Biochemist: Which surface does this nanobody cover on its target, a TerB family tellurite resistance protein from Pedobacter?

The target sequence is: MLRRDLLTAEIKKLAEALARILHLKTEGKTEEADQKLLDLLQIEYNLTDADLQVMDETEFSAFLKASAFPAEKLDVLSQILYSIFDPAHSTPKNKSLAIKLGQTYQLLITEHRTINMINLDREDVVKKYLSTNS

The starting nanobody is: QVQLVESGGGLVQAGGSLRLSCAASGIILGRYTAAWYRQDPGKQRALVARILINGMAFYDDSVKGRFTISRDNAKNTVHLQMNSLKPEDTAVYYCNAVSANGTAEYWGQGTQVTVSS

In silico complex, binder last:
Amino acid sequence: MLRRDLLTAEIKKLAEALARILHLKTEGKTEEADQKLLDLLQIEYNLTDADLQVMDETEFSAFLKASAFPAEKLDVLSQILYSIFDPAHSTPKNKSLAIKLGQTYQLLITEHRTINMINLDREDVVKKYLSTNS
Amino acid sequence: QVQLVESGGGLVQAGGSLRLSCAASGIILGRYTAAWYRQDPGKQRALVARILINGMAFYDDSVKGRFTISRDNAKNTVHLQMNSLKPEDTAVYYCNAVSANGTAEYWGQGTQVTVSS
């Protein structure tokens, strides 16, 4: 199916872009990487940092439902959000990210049946963060 | 100097309509997440409607289907079309804007909406 081939190519480009950005973090270029992650959110998910910060839990759930991302694209979203998330610090922004990450993992598992060890481990980190940083 | 100025409030009979406007100066409002809040006497401001920079809109359950938030980038304004108004909609309505990087937040002075039986 031609439409399926185009979707696969789009996901590959997105995954490659993310991999390049995460490589910047391994080189210590954290500020550059964080800006590029925010740019990727805007370009690929039509989601700015401001929009992400102002949405509450109900609004973010509605955003995910209306956007109807394919499982692979939603999985990359979870990776982007986790890369911005800082489990070592208790801030309102970081708590908001943790909640949104939990919603994203739950959607991947329940509606897309996407289960992998990395996301399970990351979901556990997020759950611990939320239980400790009420 | 950044300023948000609300207009379009007033007295209207139940079942009527009003269109609130929020005009911005000192910023390009289309680069901000914008919202309308209401405040009842003695209460905190409550979200009525929000429009994201990406254009997606959210509404409080009590106004869904009756109110519409929209942007007019040519006029640098955000609007709240209020239809099928009820006495319970009586409040002061405030315009709110949050910058793209989340570091700046602005409020207007508010406009009174009064819905009579």

Structural biologist: It covers a mostly helical patch where the target's acidic D51 and E59 lie among hydrophobic V54, M55 and F63. The binder's CDR2 supplies most contacts, with help from CDR1 and CDR3. Numbering is sequential along each chain, rather than by an antibody scheme. Every structure and outcome here is computed, not measured.

Biochemist: If we introduce L52F in the binder's CDR2, should we expect an improvement?

Structural biologist: No, expect no meaningful change. Leucine rests against the target's D51 and M55, and phenylalanine also reaches V54 and E59. Binder N54 gains a backbone hydrogen bond to target D51, but binder F58 loses target M55, so the changes may cancel. The starting design remains the running best.

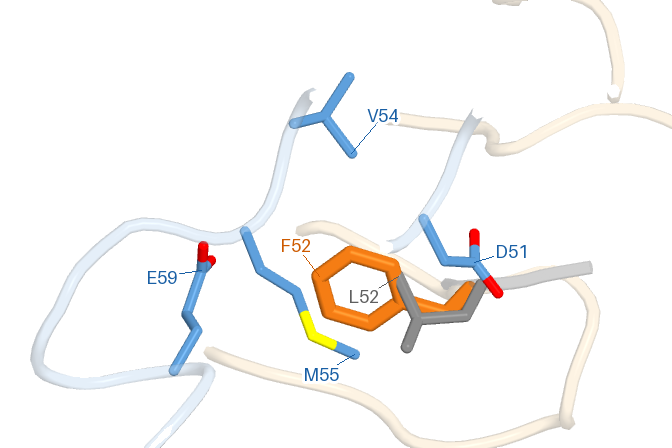
L52F is shown with the old side chain in gray, the new one in orange, and target D51, V54, M55 and E59 in blue. Only one of the repeated predictions is pictured each time, with dashes for its possible hydrogen bonds; the text counts only contacts that most of the models share.

Biochemist: Would A100Y, in CDR3, outcompete the running best?

Structural biologist: No, it is predicted to lose. The alanine's backbone hydrogen-bonds to that of target A50. With tyrosine, no reliable binding arrangement emerges, so crowding at this close approach is only a guess.

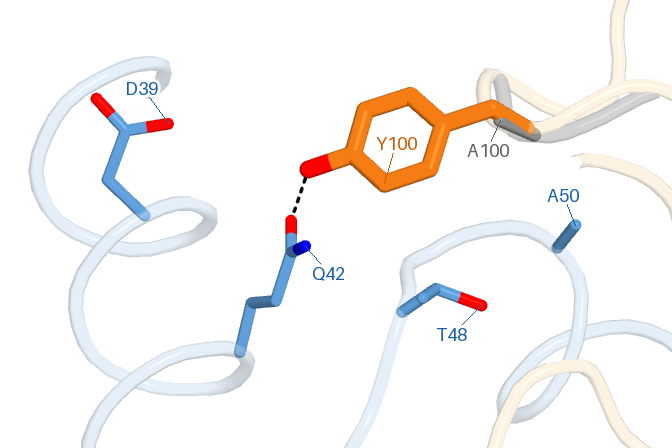
A100Y is shown with target D39, Q42, T48 and A50.

Biochemist: How would N54D, in CDR2, change engagement with the target?

Structural biologist: It greatly weakens predicted engagement. Asparagine lies against target N46 and hydrogen-bonds to its backbone, whereas the aspartate design cannot be placed with confidence. Aspartate lacks the amide's hydrogen-bond donor and brings negative charge toward an acidic surface, and either could hurt.

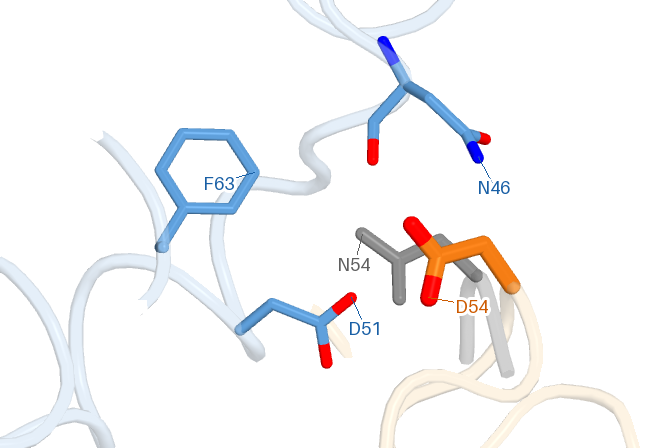
N54D is overlaid on the earlier design's pose, beside target N46, D51 and F63.

Biochemist: Should we expect G102R, in CDR3, to improve the binder?

Structural biologist: Yes, improvement is expected. Glycine only grazes the target's A50 and Q53, while arginine's long side chain settles against both, which may explain the gain. Elsewhere, binder N54 adds a backbone hydrogen bond to target D51 and binder M56 reaches target A62, though binder V98 loses its packing against target V54. This becomes the running best.

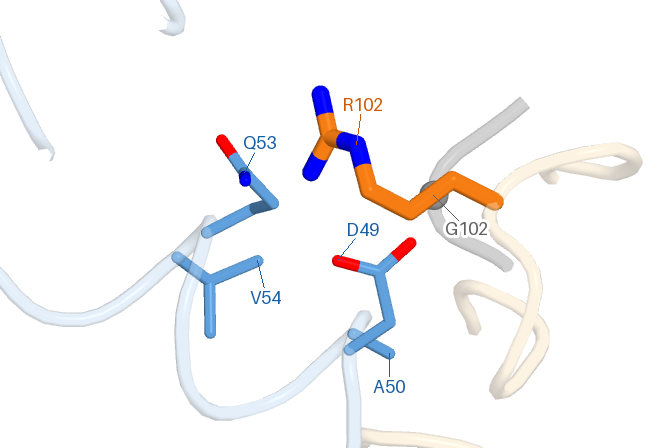
G102R is shown with target D49, A50, Q53 and V54.

Biochemist: Would adding T33V, in CDR1, outcompete that design?

Structural biologist: Yes, the predictions suggest it would. Threonine hydrogen-bonds to target D51; valine, similar in size but nonpolar, instead nestles against target A50 and V54. That hydrophobic fit seems to outweigh both the lost bond and binder R102's lost contact with target A50. The running best now carries G102R and T33V.

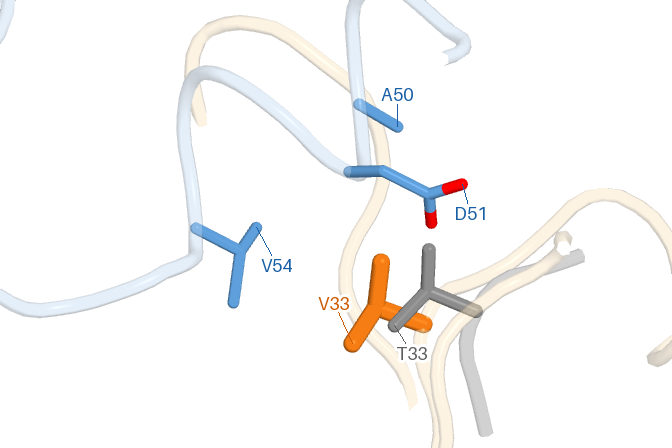
T33V is shown with target A50, D51 and V54.

Biochemist: What would M56I, in CDR2, do to engagement?

Structural biologist: It sharply weakens modelled engagement. Both side chains touch target F63, so the contacts don't explain the drop. Perhaps branched isoleucine cannot follow flexible methionine's path.

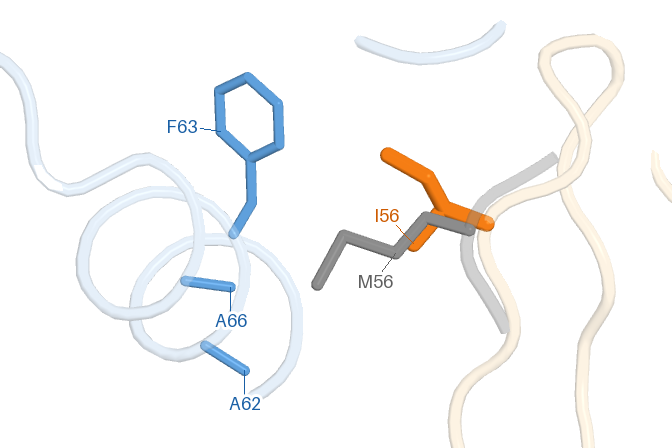
M56I is shown with target A62, F63 and A66.

Biochemist: If we introduce M56L instead, should the binder improve?

Structural biologist: No, expect a large decline. Leucine also keeps the contact with target F63, and binder N54 even adds packing against target D51. With both branched replacements faring badly, I infer that methionine's shape matters beyond its hydrophobicity.

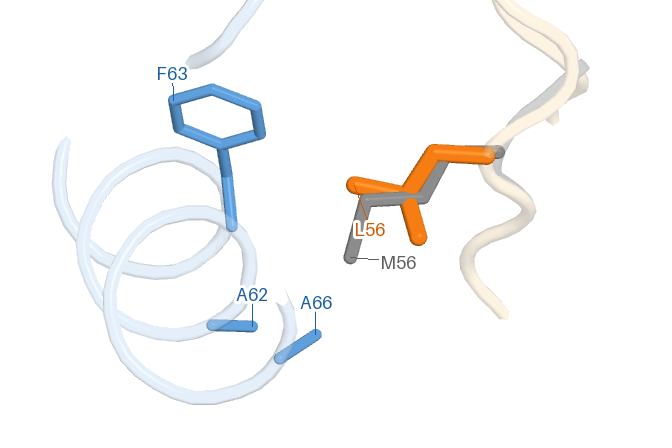
M56L is shown with target A62, F63 and A66.

Biochemist: Would the A100R design beat the running best for the target?

Structural biologist: No, it is expected to lose. In the running best, alanine sits against target D49 and A50. Arginine trades those contacts for a hydrogen bond to target Q42, apparently a poor exchange for a snug fit.

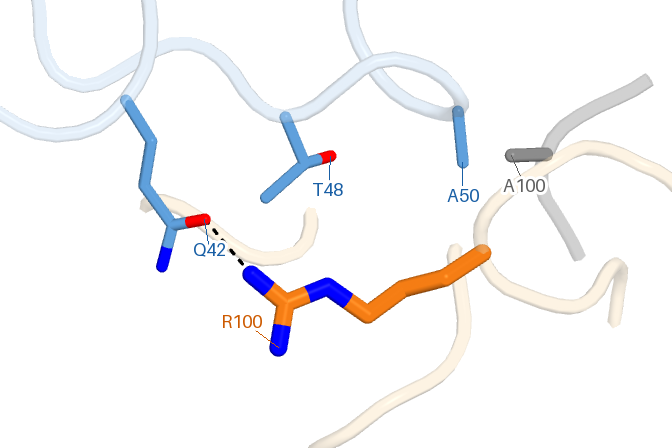
A100R is shown with target Q42, T48 and A50, with the old binder overlaid on the new pose.

Biochemist: How would N54Y alter engagement?

Structural biologist: It weakens predicted engagement. Tyrosine hydrogen-bonds to target Q42 and leans on Q42, N46 and T48, while binder V33 picks up target D51. However, the hydrogen bonds to target N46 and D51 disappear. Together with N54D, this suggests that asparagine's particular bonding geometry matters.

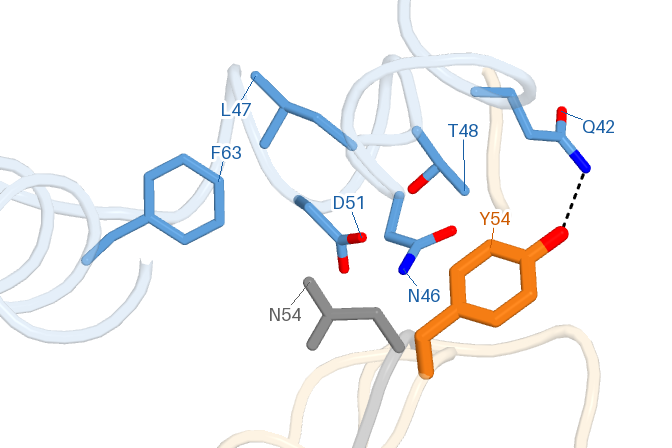
N54Y is shown with target Q42, N46, T48 and D51.

Biochemist: Should we expect a better binder from L52S?

Structural biologist: No, expect a steep decline. Leucine covers target D51 and M55, and with serine the binder has no dependable placement. A small polar side chain probably leaves the middle of the interface underfilled.

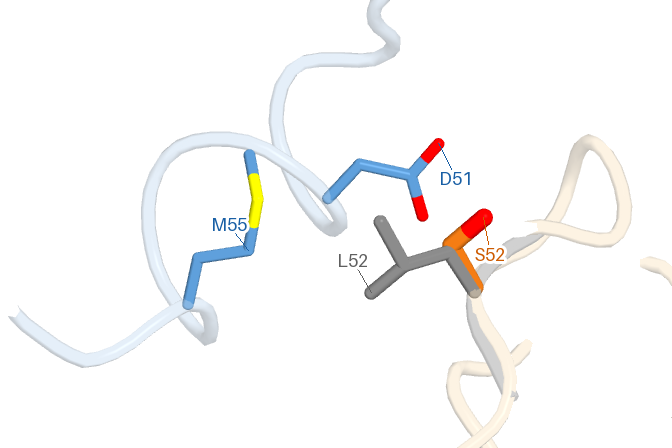
L52S is overlaid on the earlier design's pose, beside target D51 and M55.

Biochemist: Would A100Y outcompete the running best now that G102R and T33V are present?

Structural biologist: No, it is predicted to lose by a wide margin. Tyrosine keeps alanine's contact with target D49 but gives up A50. As with arginine, the likely trouble is bulk where the loop runs close to the target.

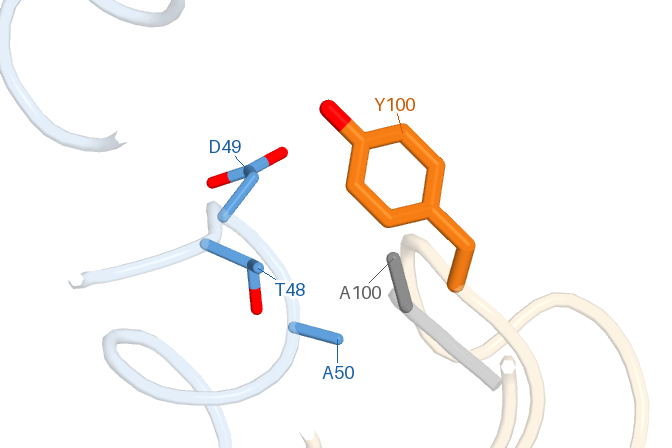
A100Y is shown with target T48, D49 and A50, with the old binder overlaid on the new pose.

Biochemist: How would R102Y change engagement?

Structural biologist: It leaves computed engagement about the same. In the running best, arginine only brushes target V54, whereas tyrosine lies against Q53 and V54. The tie suggests that positive charge is not essential here. Arginine stays.

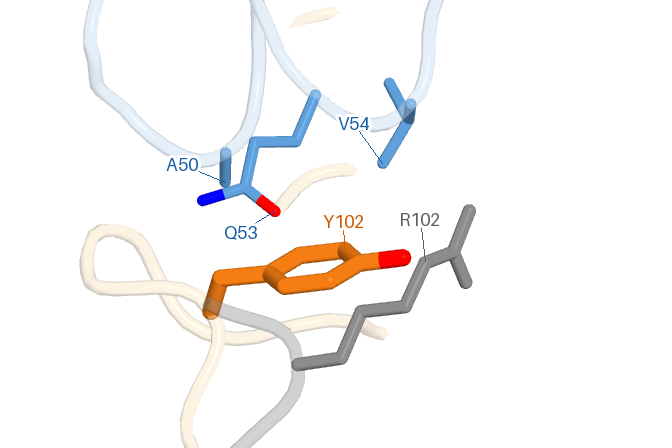
R102Y is shown with target A50, Q53 and V54, with the old binder overlaid on the new pose.

Biochemist: If we introduce L52I, should we expect a gain?

Structural biologist: No, expect a decline. Isoleucine touches target D51 and M55, just as leucine does. Binder R102 gains a salt bridge to target D49 and contact with A50, but also approaches the target's positively charged K93. That repulsion or isoleucine's branching near the backbone might be responsible; the contacts don't settle it.

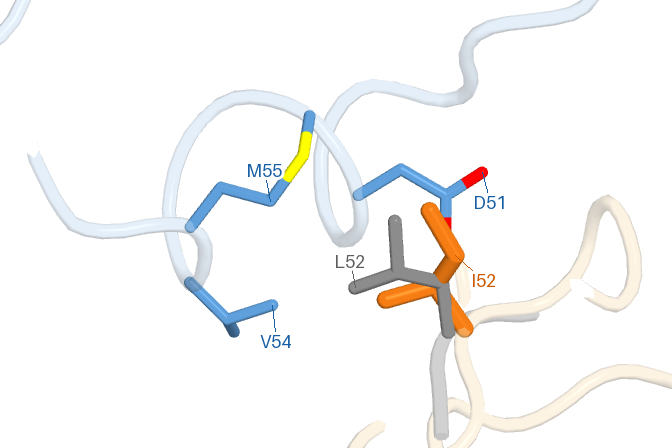
L52I is shown with target D51, V54 and M55.

Biochemist: Would V98F, in CDR3, win out over the running best?

Structural biologist: Plausibly not; they are predicted to be evenly matched. Valine scarcely reaches target V54, while phenylalanine meets both A50 and V54. The added contact brings no evident benefit, so valine stays.

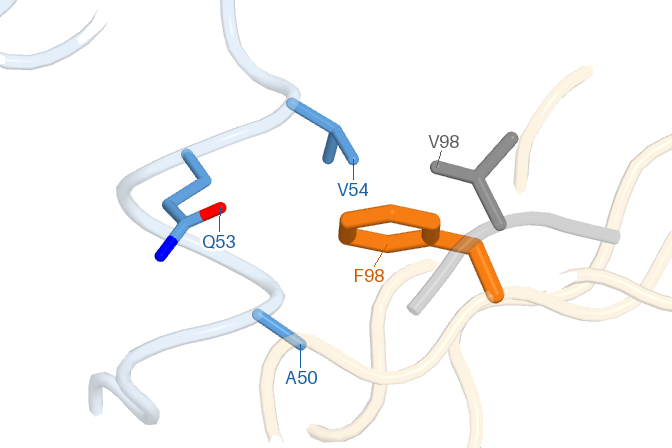
V98F is shown with target A50, Q53 and V54.

Biochemist: How would F58A, in CDR2, affect engagement?

Structural biologist: It severely weakens predicted engagement. The ring spans target M55, E59 and A62, while alanine just skims E59. Binder V33 also loses target V54, and binder N54 loses its hold on target N46. New contacts from binder M56, A100 and R102 to target E59, T48 and D49, respectively, don't compensate. The ring may therefore help position the whole nanobody.

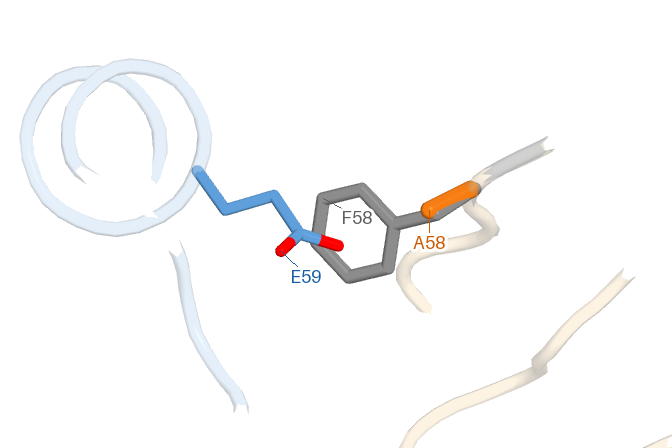
F58A is shown with target E59, with the old binder overlaid on the new pose.

Biochemist: If we introduce L52F alongside G102R and T33V, should the binder improve?

Structural biologist: Yes, improvement is expected. Phenylalanine again keeps target D51 and M55 and adds V54 and E59, while binder F58 lets go of target M55. These contacts resemble those that produce a tie in the starting design, so they don't explain the difference. The benefit seems to depend on T33V, G102R or both. This becomes the running best.

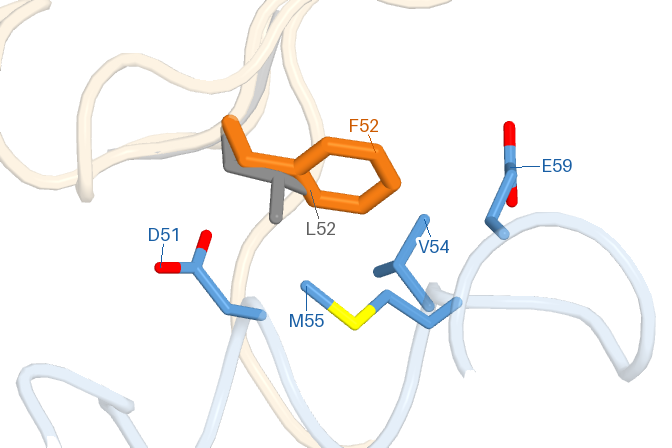
L52F is shown with target D51, V54, M55 and E59.

Biochemist: Which design is best overall?

Structural biologist: The one carrying T33V, L52F and G102R, which is predicted to be far better than the start.

Its sequence is: QVQLVESGGGLVQAGGSLRLSCAASGIILGRYVAAWYRQDPGKQRALVARIFINGMAFYDDSVKGRFTISRDNAKNTVHLQMNSLKPEDTAVYYCNAVSANRTAEYWGQGTQVTVSS

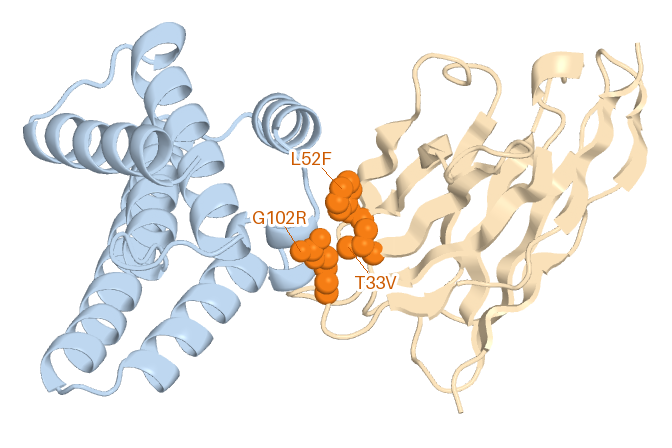
The final complex is shown with the target in pale blue, the binder in pale orange, and the side chains changed by T33V, L52F and G102R as orange spheres.

Biochemist: So what does this target want from a binder?

Structural biologist: The predictions favor an interface carried by CDR2. They prefer a large hydrophobic residue at binder position 52, with phenylalanine best once V33 and R102 are present. They also favor flexible methionine at 56 against target F63, an aromatic ring at 58 against target T58 and E59, and asparagine at 54 bonding to the backbone of target N46. Binder R50 forms a salt bridge with target E59, and binder I53 and N101 hydrogen-bond to target D51 and Q53, respectively, though no mutation tests these positions.

Around that core, the predictions favor nonpolar valine at binder position 33, small alanine at 100, and a substantial side chain such as arginine or tyrosine at 102. Extra bulk at 98 makes little difference. They argue against bulky residues at 100, branched ones at 56, aspartate or tyrosine at 54, serine or isoleucine at 52, and removing the ring at 58.